Client: A phenylalanine on one strand of my target, phosphoserine phosphatase, stands out at the site, with leucines nearby and arginines around the edge. How does my 74-residue minibinder sit against it?

The target sequence is: MSHEVLTEVDPTPSQHQTHPDTRFLVVLDVDSTLIENEVIEMLGDLAGCHAEVAEITERAMRGDLDFAQSLQARVALLEGLPDSAFDQVRSAITVTAGVPEMIAALHAADGLVGVVSGGFHEVLDPLAESLGLDHWRANRLGVRDGRLTGEVSGPIIDPQSKADALLEWAASAAIPLSRTVAVGDGANDLRMMEVAGLSVAFHARPKVRENADVIMNVRDLSQLLPLLGLRG

The starting binder is: SEEDDEEIEEFEGQKPNLKNLVRFMVENDLTYDDLYNALSALFTGKSEKMEETFYEILRELEDHMDELLREKRQ

This is the structural model for those sequences.
């Protein structure tokens, strides 16, 4: 007998509780996925080099630069920019619709949300903390005497690094890969999508759409929840 | 922008990889109602092209349902 108002003792203290092996891990890209913006372009605008950043981006899209060369070339244009630019960029970021709802629903089901970004910890860290993300990983910008050095500090986050982060976070949480979801918009997400249980192209480029399991045409990340049998 | 509208319309008719989506949902003990709800959320109430794509997907599911479900059990 299904639930009727007159006779039900609450047999389940939590309607969102799941079995231990039913947790999901969702890993997303940041730029143009978790947020509506491209952080490197915003920094380029503040440095007065928007056109140069766009040109390098176009060269990379044509295959004239590999991933690391493209990142390093764009970051070099930021040399001398005051590090106060990080707060300026953060204040101008628009979080994609549905993100808080997605995170809350996943957490209610004991799931995890992580992001791996070709962007930068200096912008990402306060955002990730405020959203309640479980894991995040990005590049770092060199800063000296309150100004950007024009160099990437530490390891570069490339397509394989994104896949490795997903694998690492799934393993550390004992979440099988069949319960992982990768979400992104660009070619640098394809390796992560290959290893995930489900891949979602989020308002993505044609090559990414051809290689993803699901194509999401709307800019509302709560629309991921039905794919997982979850509600916002 | 008119260019943005054309880009959105250009890929609105792309279908999911139904084999992989169904495998994912069945492996994770999700039901046909969950699949229907997910597809409905992605495609309905958006545009005429998206609605047409939704119904094409549903027809494909009906044609191939036994095969798609059988793959999980192997």
């Amino acid at each position: 007998m299904s639930h009727e108002v007159l006779t039900e003792v609450d047999p389940t203290p939590s309607q969102h509780q799941t079995h231990p092996d039913t947790r999901f891990l969702v890993v997303l890209d940041v730029d143009s996925t978790l947020i509506e913006n491209e952080v490197i372009e915003m920094l380029g605008d503040l440095a007065g080099c928007h056109a140069e950043v766009a040109e390098i981006t176009e060269r990379a899209m044509r295959g004239d630069l590999d991933f690391a060369q493209s990142l390093q070339a764009r970051v070099a244009l930021l040399e001398g920019l005051p590090d106060s630019a990080f707060d300026q960029v953060r204040s101008a970021i628009t979080v994609t619709a549905g993100v808080p709802e997605m995170i809350a629903a996943l957490h209610a089901a004991d799931g995890l949300v992580g992001v791996v970004s070709g962007g930068f910890h200096e912008v990402l860290d306060p955002l990730a903390e405020s959203l309640g993300l479980d894991h995040w990983r990005a590049n770092r910008l060199g800063v000296r005497d309150g100004r950007l050095t024009g160099e990437v500090s530490g390891p570069i986050i490339d397509p394989q690094s994104k896949a490795d982060a997903l694998l690492e976070w799934a393993a550390s949480a004992a979440i099988p890969l069949s319960r992982t979801v990768a979400v992104g918009d660009g070619a640098n997400d394809l390796r992560m999508m290959e290893v995930a249980g489900l891949s979602v192209a989020f308002h993505a480029r044609p090559k990414v759409r051809e290689n993803a399991d699901v194509i999401m045409n709307v800019r509302d990340l709560s629309q991921l929840l039905p794919l997982l049998g979850l509600r916002g | 922008s008119e260019e943005d509208d054309e880009e959105i319309e250009e890929f609105e008719g792309q279908k999911p990889n139904l084999k992989n989506l169904v495998r994912f949902m069945v492996e994770n003990d999700l039901t046909y109602d969950d699949l229907y709800n997910a597809l409905s959320a992605l495609f309905t109430g958006k545009s005429e092209k998206m609605e047409e794509t939704f119904y094409e997907i549903l027809r494909e599911l009906e044609d191939h349902m036994d095969e798609l479900l059988r793959e999980k059990r192997q």

Consultant: That phenylalanine is target F24, and the binder happens to have its own F24 resting against it. Structures and binding effects here are all model predictions, so experiments could tell a different story.

Binder helix 1 lays L21 and F24 across a nonpolar patch around target L198. Its polar residues Q14, N17, N20 and N28 hydrogen-bond to target R209, D213, S178 and R179 at the margins. From helix 2, A38 meets target P226 and L227, and L42 meets target M216. Each variant is compared with the incumbent, the best design up to that point.

Client: What happens with N20Q and D34E?

Consultant: Predicted affinity falls. In helix 1, N20 hydrogen-bonds to target D213; the longer glutamine still lies against D213 but bonds to the backbone of target G197. Position 34, in helix 2, only grazes target P226 and G229 either way. The shorter amide may suit D213 better, though neither replacement is tested alone.

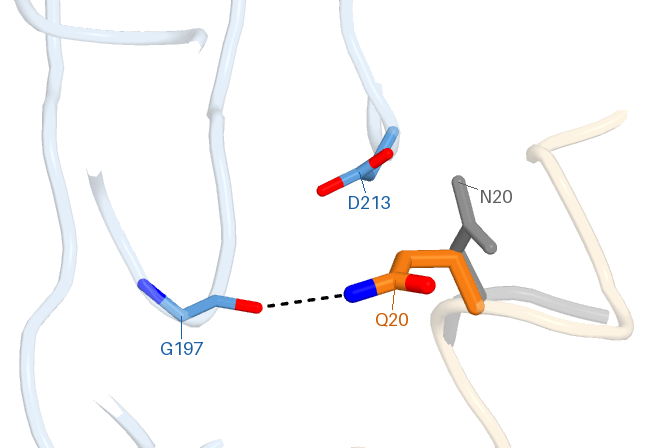
N20Q beside target G197 and D213, with the old side chain gray, the new one orange and target residues blue. These views use one predicted model apiece and draw its polar contacts as dashes; the text counts only contacts that most of the models share.

Client: How about Q14F, F24L, N28Y and L42V?

Consultant: Predicted affinity is far lower, and the binder has no reliable placement. Q14 and N28 offer amides to target R209 and R179, which aromatic rings cannot mimic. The other replacements shrink side chains that cover target L198 and M216. Any of these could contribute.

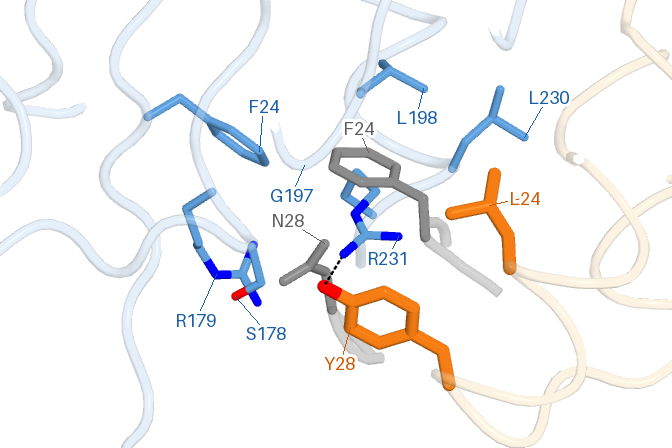
F24L and N28Y with target F24, S178, R179 and L198.

Client: And F24K with A38F?

Consultant: This variant comes out far behind in the prediction, with its position on the target uncertain. Lysine would bring a charge into the nonpolar patch that binder F24 covers, while phenylalanine may crowd target P226 and L227, where A38 needs little room.

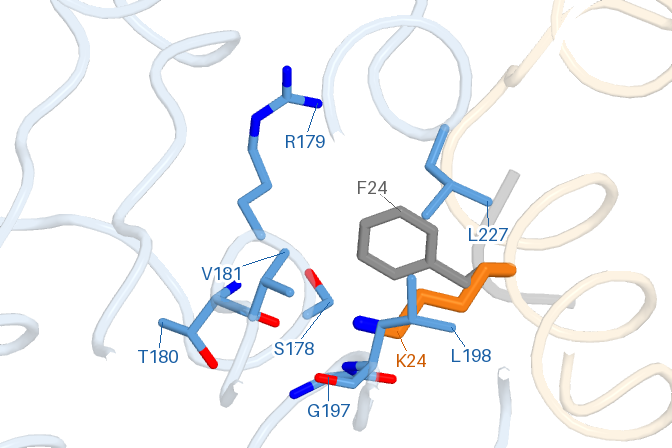
F24K overlaid on the earlier pose, near target V181, G197 and L198.

Client: What do E27W and A38L do?

Consultant: Predicted affinity falls sharply, and no dependable complex emerges. E27, in helix 1, only brushes target S178, so it has little contact to lose. I suspect leucine is too bulky at 38, but the large tryptophan could also interfere.

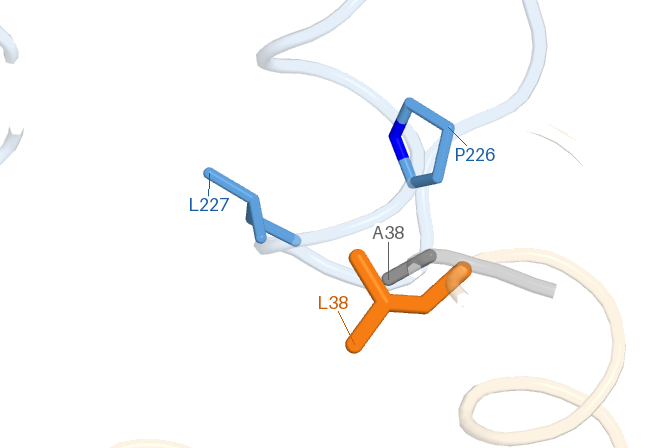
A38L next to target P226 and L227.

Client: What about N17Q and T44V?

Consultant: Predicted affinity rises, making this the incumbent. N17 forms a backbone-to-backbone hydrogen bond with target D213. Q17 stays against D213 but bonds to the backbones of target R209 and A212, plausibly thanks to its extra reach. In the loop, T44 has no stable contact, and valine just skims target V218.

The binder also shifts. Its L21, L30 and A41 gain contact with target L227, G229 and P226 respectively, while its F11, A38 and K46 lose R209, P226 and V218. The benefit may therefore come from the new seating as a whole.

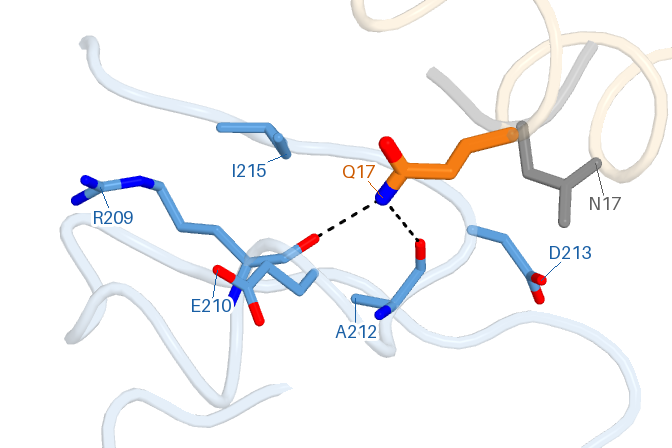
N17Q among target R209, A212 and D213.

Client: How does that design fare with F43R, T53V, H64Y and L69K?

Consultant: It comes out ahead in the prediction and becomes the incumbent, carrying these replacements along with N17Q and T44V. The loop's R43 only grazes target V218, and positions 53, 64 and 69 in helix 3 have no steady target contact before or after. Binder E27 now rests against target S178, but the contacts do little to explain the gain.

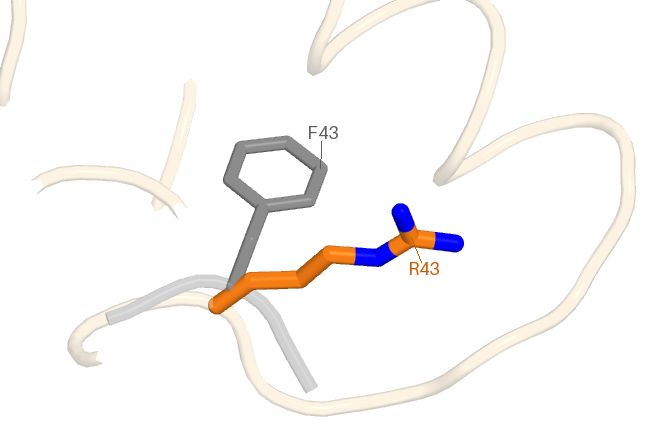
F43R, with no target residue near enough to be drawn.

Client: Suppose we add L21W, F24I, A38Y and A41N.

Consultant: Predicted affinity is much lower. W21 gains a hydrogen bond to the backbone of target L227 but leaves L198. I24 keeps L198 and meets D213, losing target F24, G197 and L228. Y38 adds target P226, while N41 loosens from Q223 and P226. The binder moves, and its E10 loses a salt bridge to target R209 and a hydrogen bond to N217. The new contacts apparently cannot make up for the disturbed fit.

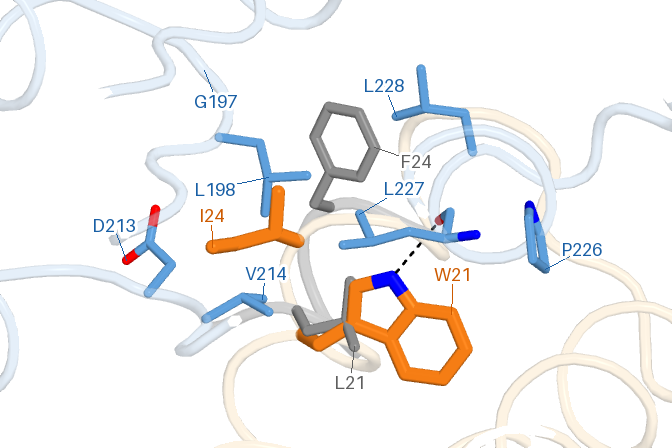
F24I and L21W with target L198, D213, V214 and L227.

Client: What follows from Q17D, E27D, N37S and R43Q?

Consultant: Predicted affinity falls. D17 gives up the glutamine's contacts, understandably for a short carboxylate that cannot donate hydrogen bonds and may be repelled by target D213. D27 loses target S178, while positions 37 and 43 remain marginal. Binder Q14 gains a bond to the backbone of target I215, but the E10 salt bridge disappears.

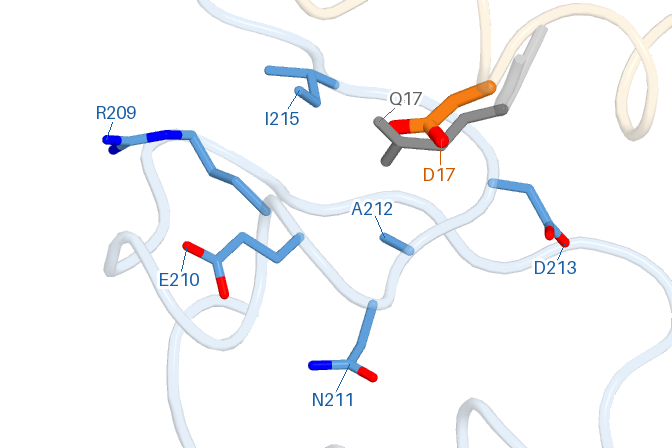
Q17D near target R209, A212 and D213.

Client: And F24R, L30Y, N37E and A41V?

Consultant: That variant lands far behind in the prediction, without a trustworthy binding position. Arginine would put charge on the patch around target L198. Tyrosine enlarges the loop residue lying against target L228 and G229, and valine adds bulk against Q223 and P226. N37 has little contact to lose. Their separate effects are unknown.

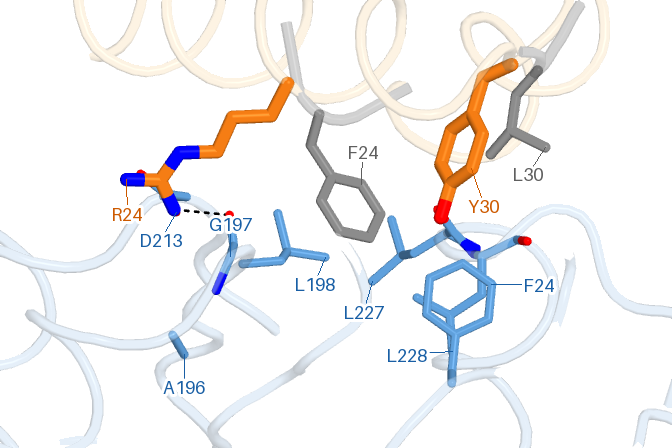
F24R and L30Y with target F24, L198, L227 and L228.

Client: What about L18R, F24K, A41S and L42K?

Consultant: Predicted affinity falls steeply, and the binder's placement is unresolved. L18 is peripheral, and serine makes position 41 more polar. The lysines are likelier culprits: binder F24 covers target L198 and L228, and L42 now covers V214, M216 and L227. Burying charge against such residues is usually costly.

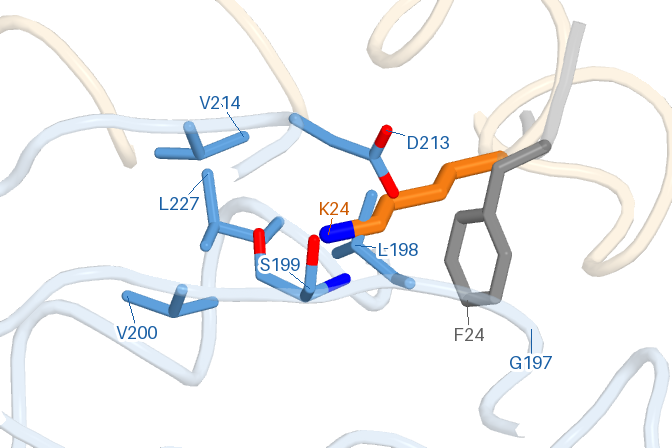
F24K superimposed on the earlier pose, beside target G197, L198 and L227.

Client: How do Q14V, A38N, A41Q and L42H compare?

Consultant: Predicted affinity is far lower, with no convincing arrangement of the complex. Valine shortens the side chain resting on target I215. The other replacements make helix 2's contact face polar, which probably suits target M216, P226 and L227 poorly.

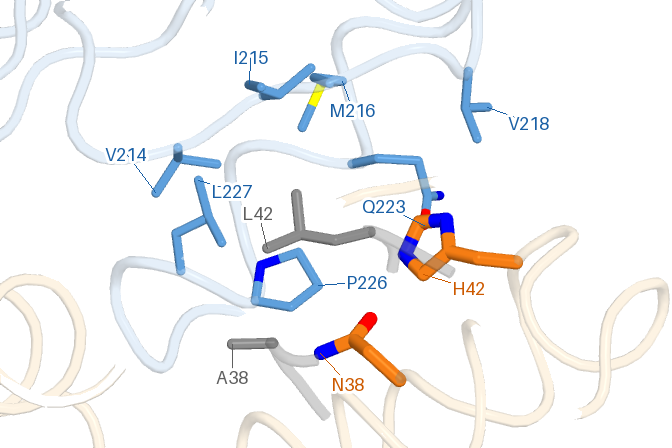
L42H and A38N laid over the earlier pose, facing target M216, P226 and L227.

Client: What happens with E10T, L18V, D34S and L42W?

Consultant: The variant comes out well behind in the prediction. T10 loses the links to target R209 and N217, V18 loses a faint touch on D213, and S34 loosens from G229. W42 keeps the leucine's partners, but the binder shifts, and its Q14, L21 and E27 lose target I215, L227 and S178 respectively. Both the missing charge and the extra bulk could be responsible.

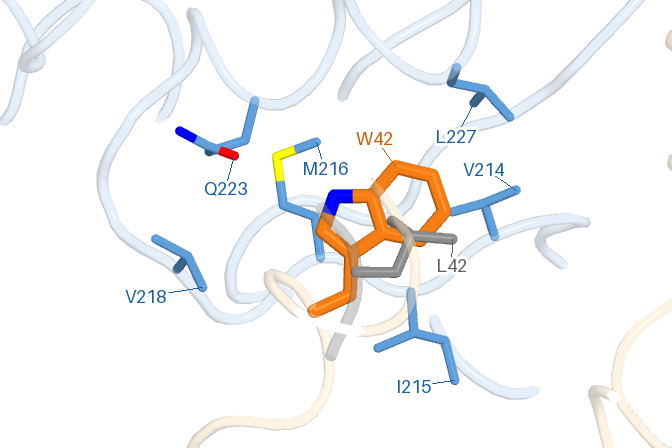
L42W against target V214, M216 and L227.

Client: And F24Y with L30D?

Consultant: Predicted affinity falls a long way. Y24 retains the phenylalanine's contacts and adds target R179, but D30 hardly reaches target L228 and G229. Binder E27 and N28 also lose their links to target S178. A carboxylate is a poor substitute for leucine on a nonpolar surface, though the tyrosine hydroxyl may carry a cost too.

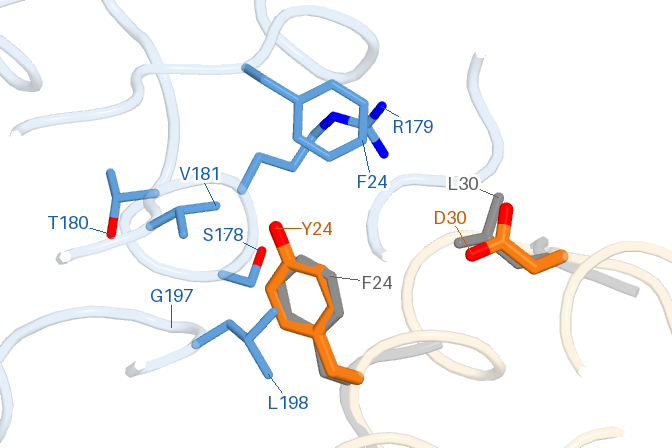
F24Y and L30D with target F24, S178, R179 and L198.

Client: What do M25R, L30I, A41Q and L42V give?

Consultant: Predicted affinity is much lower, and where the binder sits is unclear. Arginine brings charge near target P226 and L227, which M25 only brushes, and glutamine needs more room than A41. Isoleucine and valine remain nonpolar but branch closer to the backbone than leucine, so they may fit target L228 and M216 less well.

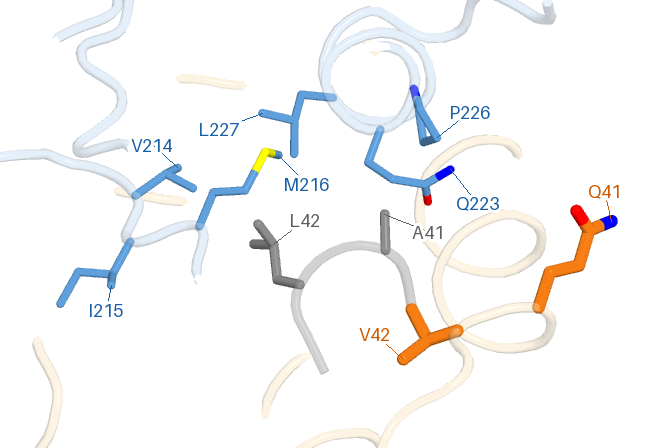
L42V and A41Q overlaid on the earlier pose, near target M216, Q223 and P226.

Client: How about F24V and V44Y?

Consultant: This pair falls far behind in the prediction and yields no credible placement. Valine probably cannot span target F24, L198 and L228 as the ring does. V44 only skims target N217 and V218, although a tyrosine could disturb that loop.

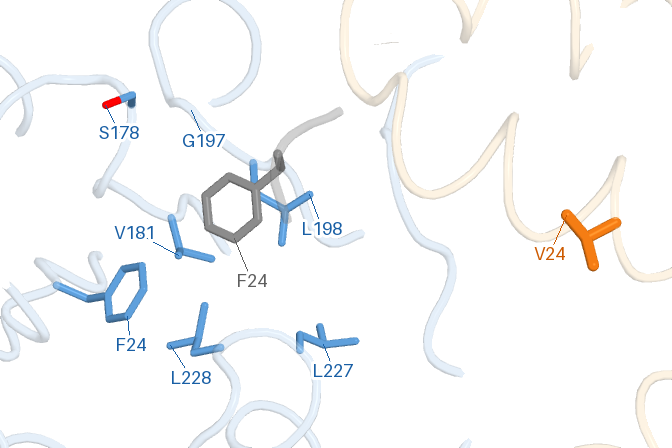
F24V superimposed on the earlier pose, with target F24, L198 and L228.

Client: What about L21N and L30M?

Consultant: Predicted affinity falls markedly. N21 keeps target L198 and V214 but loses L227, and M30 keeps L228 but loses G229. The changes in contact look modest, so part of the cost may come from holding a polar amide against nonpolar side chains.

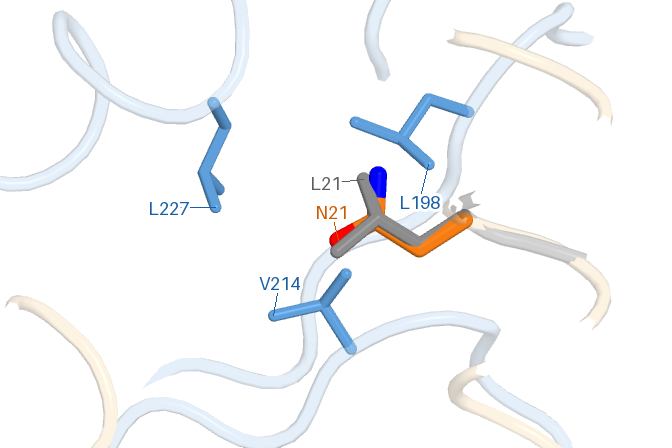
L21N beside target L198, V214 and L227.

Client: And E10K with Q17N?

Consultant: Predicted affinity is far lower. K10 loses target R209 and N217, and its positive charge would be expected to repel the arginine. N17 keeps D213 and the bond to the backbone of target A212, but misses the backbone of R209. Both replacements thus pull away from the same target residue.

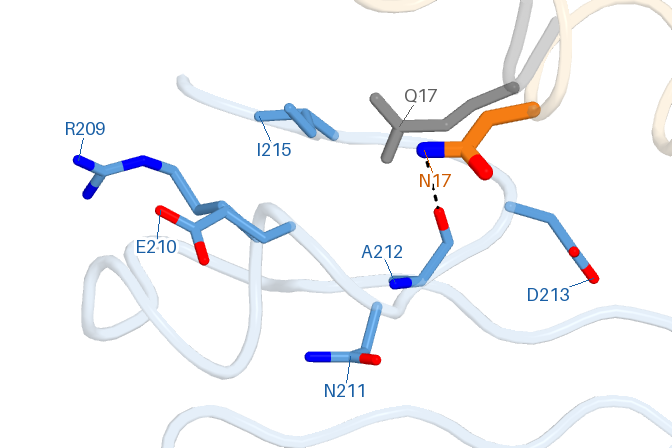
Q17N with target R209, A212 and D213.

Client: What is the result of Q17L and F24Y?

Consultant: The variant comes out far behind in the prediction, with no well-defined complex. Leucine's side chain cannot hydrogen-bond to the target backbone at R209 and A212, and tyrosine adds a hydroxyl to the nonpolar patch. Either could matter.

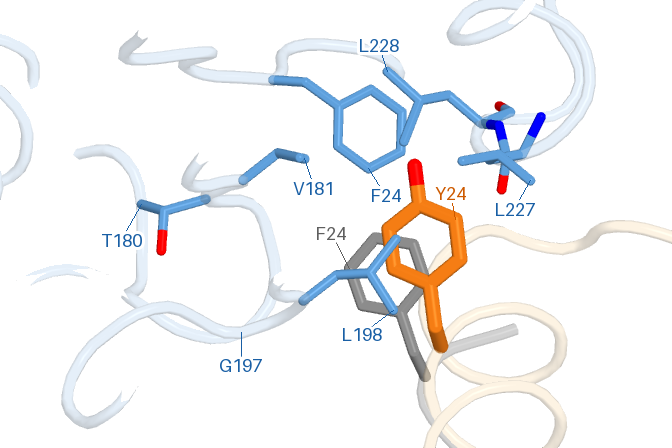
F24Y laid over the earlier pose, near target F24, G197 and L198.

Client: Which design is best overall?

Consultant: The incumbent carrying N17Q, F43R, T44V, T53V, H64Y and L69K. Its predicted affinity is far higher than the starting design's, and its interface is modelled with confidence.

Its sequence is: SEEDDEEIEEFEGQKPQLKNLVRFMVENDLTYDDLYNALSALRVGKSEKMEEVFYEILRELEDYMDELKREKRQ

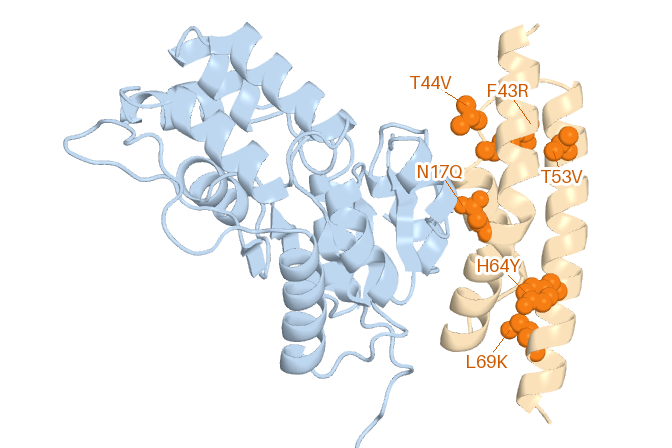
The whole final complex, with the target pale blue, the binder pale orange and side chains that differ from the start as orange spheres.

Client: So what does this target want from a binder?

Consultant: The predictions favor a nonpolar center with well-placed polar edges, though replacements always come in groups, so individual preferences are inferences. The center is binder F24 over target F24, L198 and L228, flanked by leucines at 21, 30 and 42 covering target V214, M216, L227 and L228. Small alanines at 38 and 41 appear to let helix 2 lie close to target P226 and L227.

At the edges, the predictions favor a negative E10 facing target R209, and a Q17 long enough to bond to the target backbone at R209 and A212. Binder Q14 rests on target I215, while the short amides N20 and N28 serve target D213, S178 and R179.

They argue against charged or polar groups in the center, a smaller side chain at 24, extra bulk at 38 or 41, and a positive charge at 10.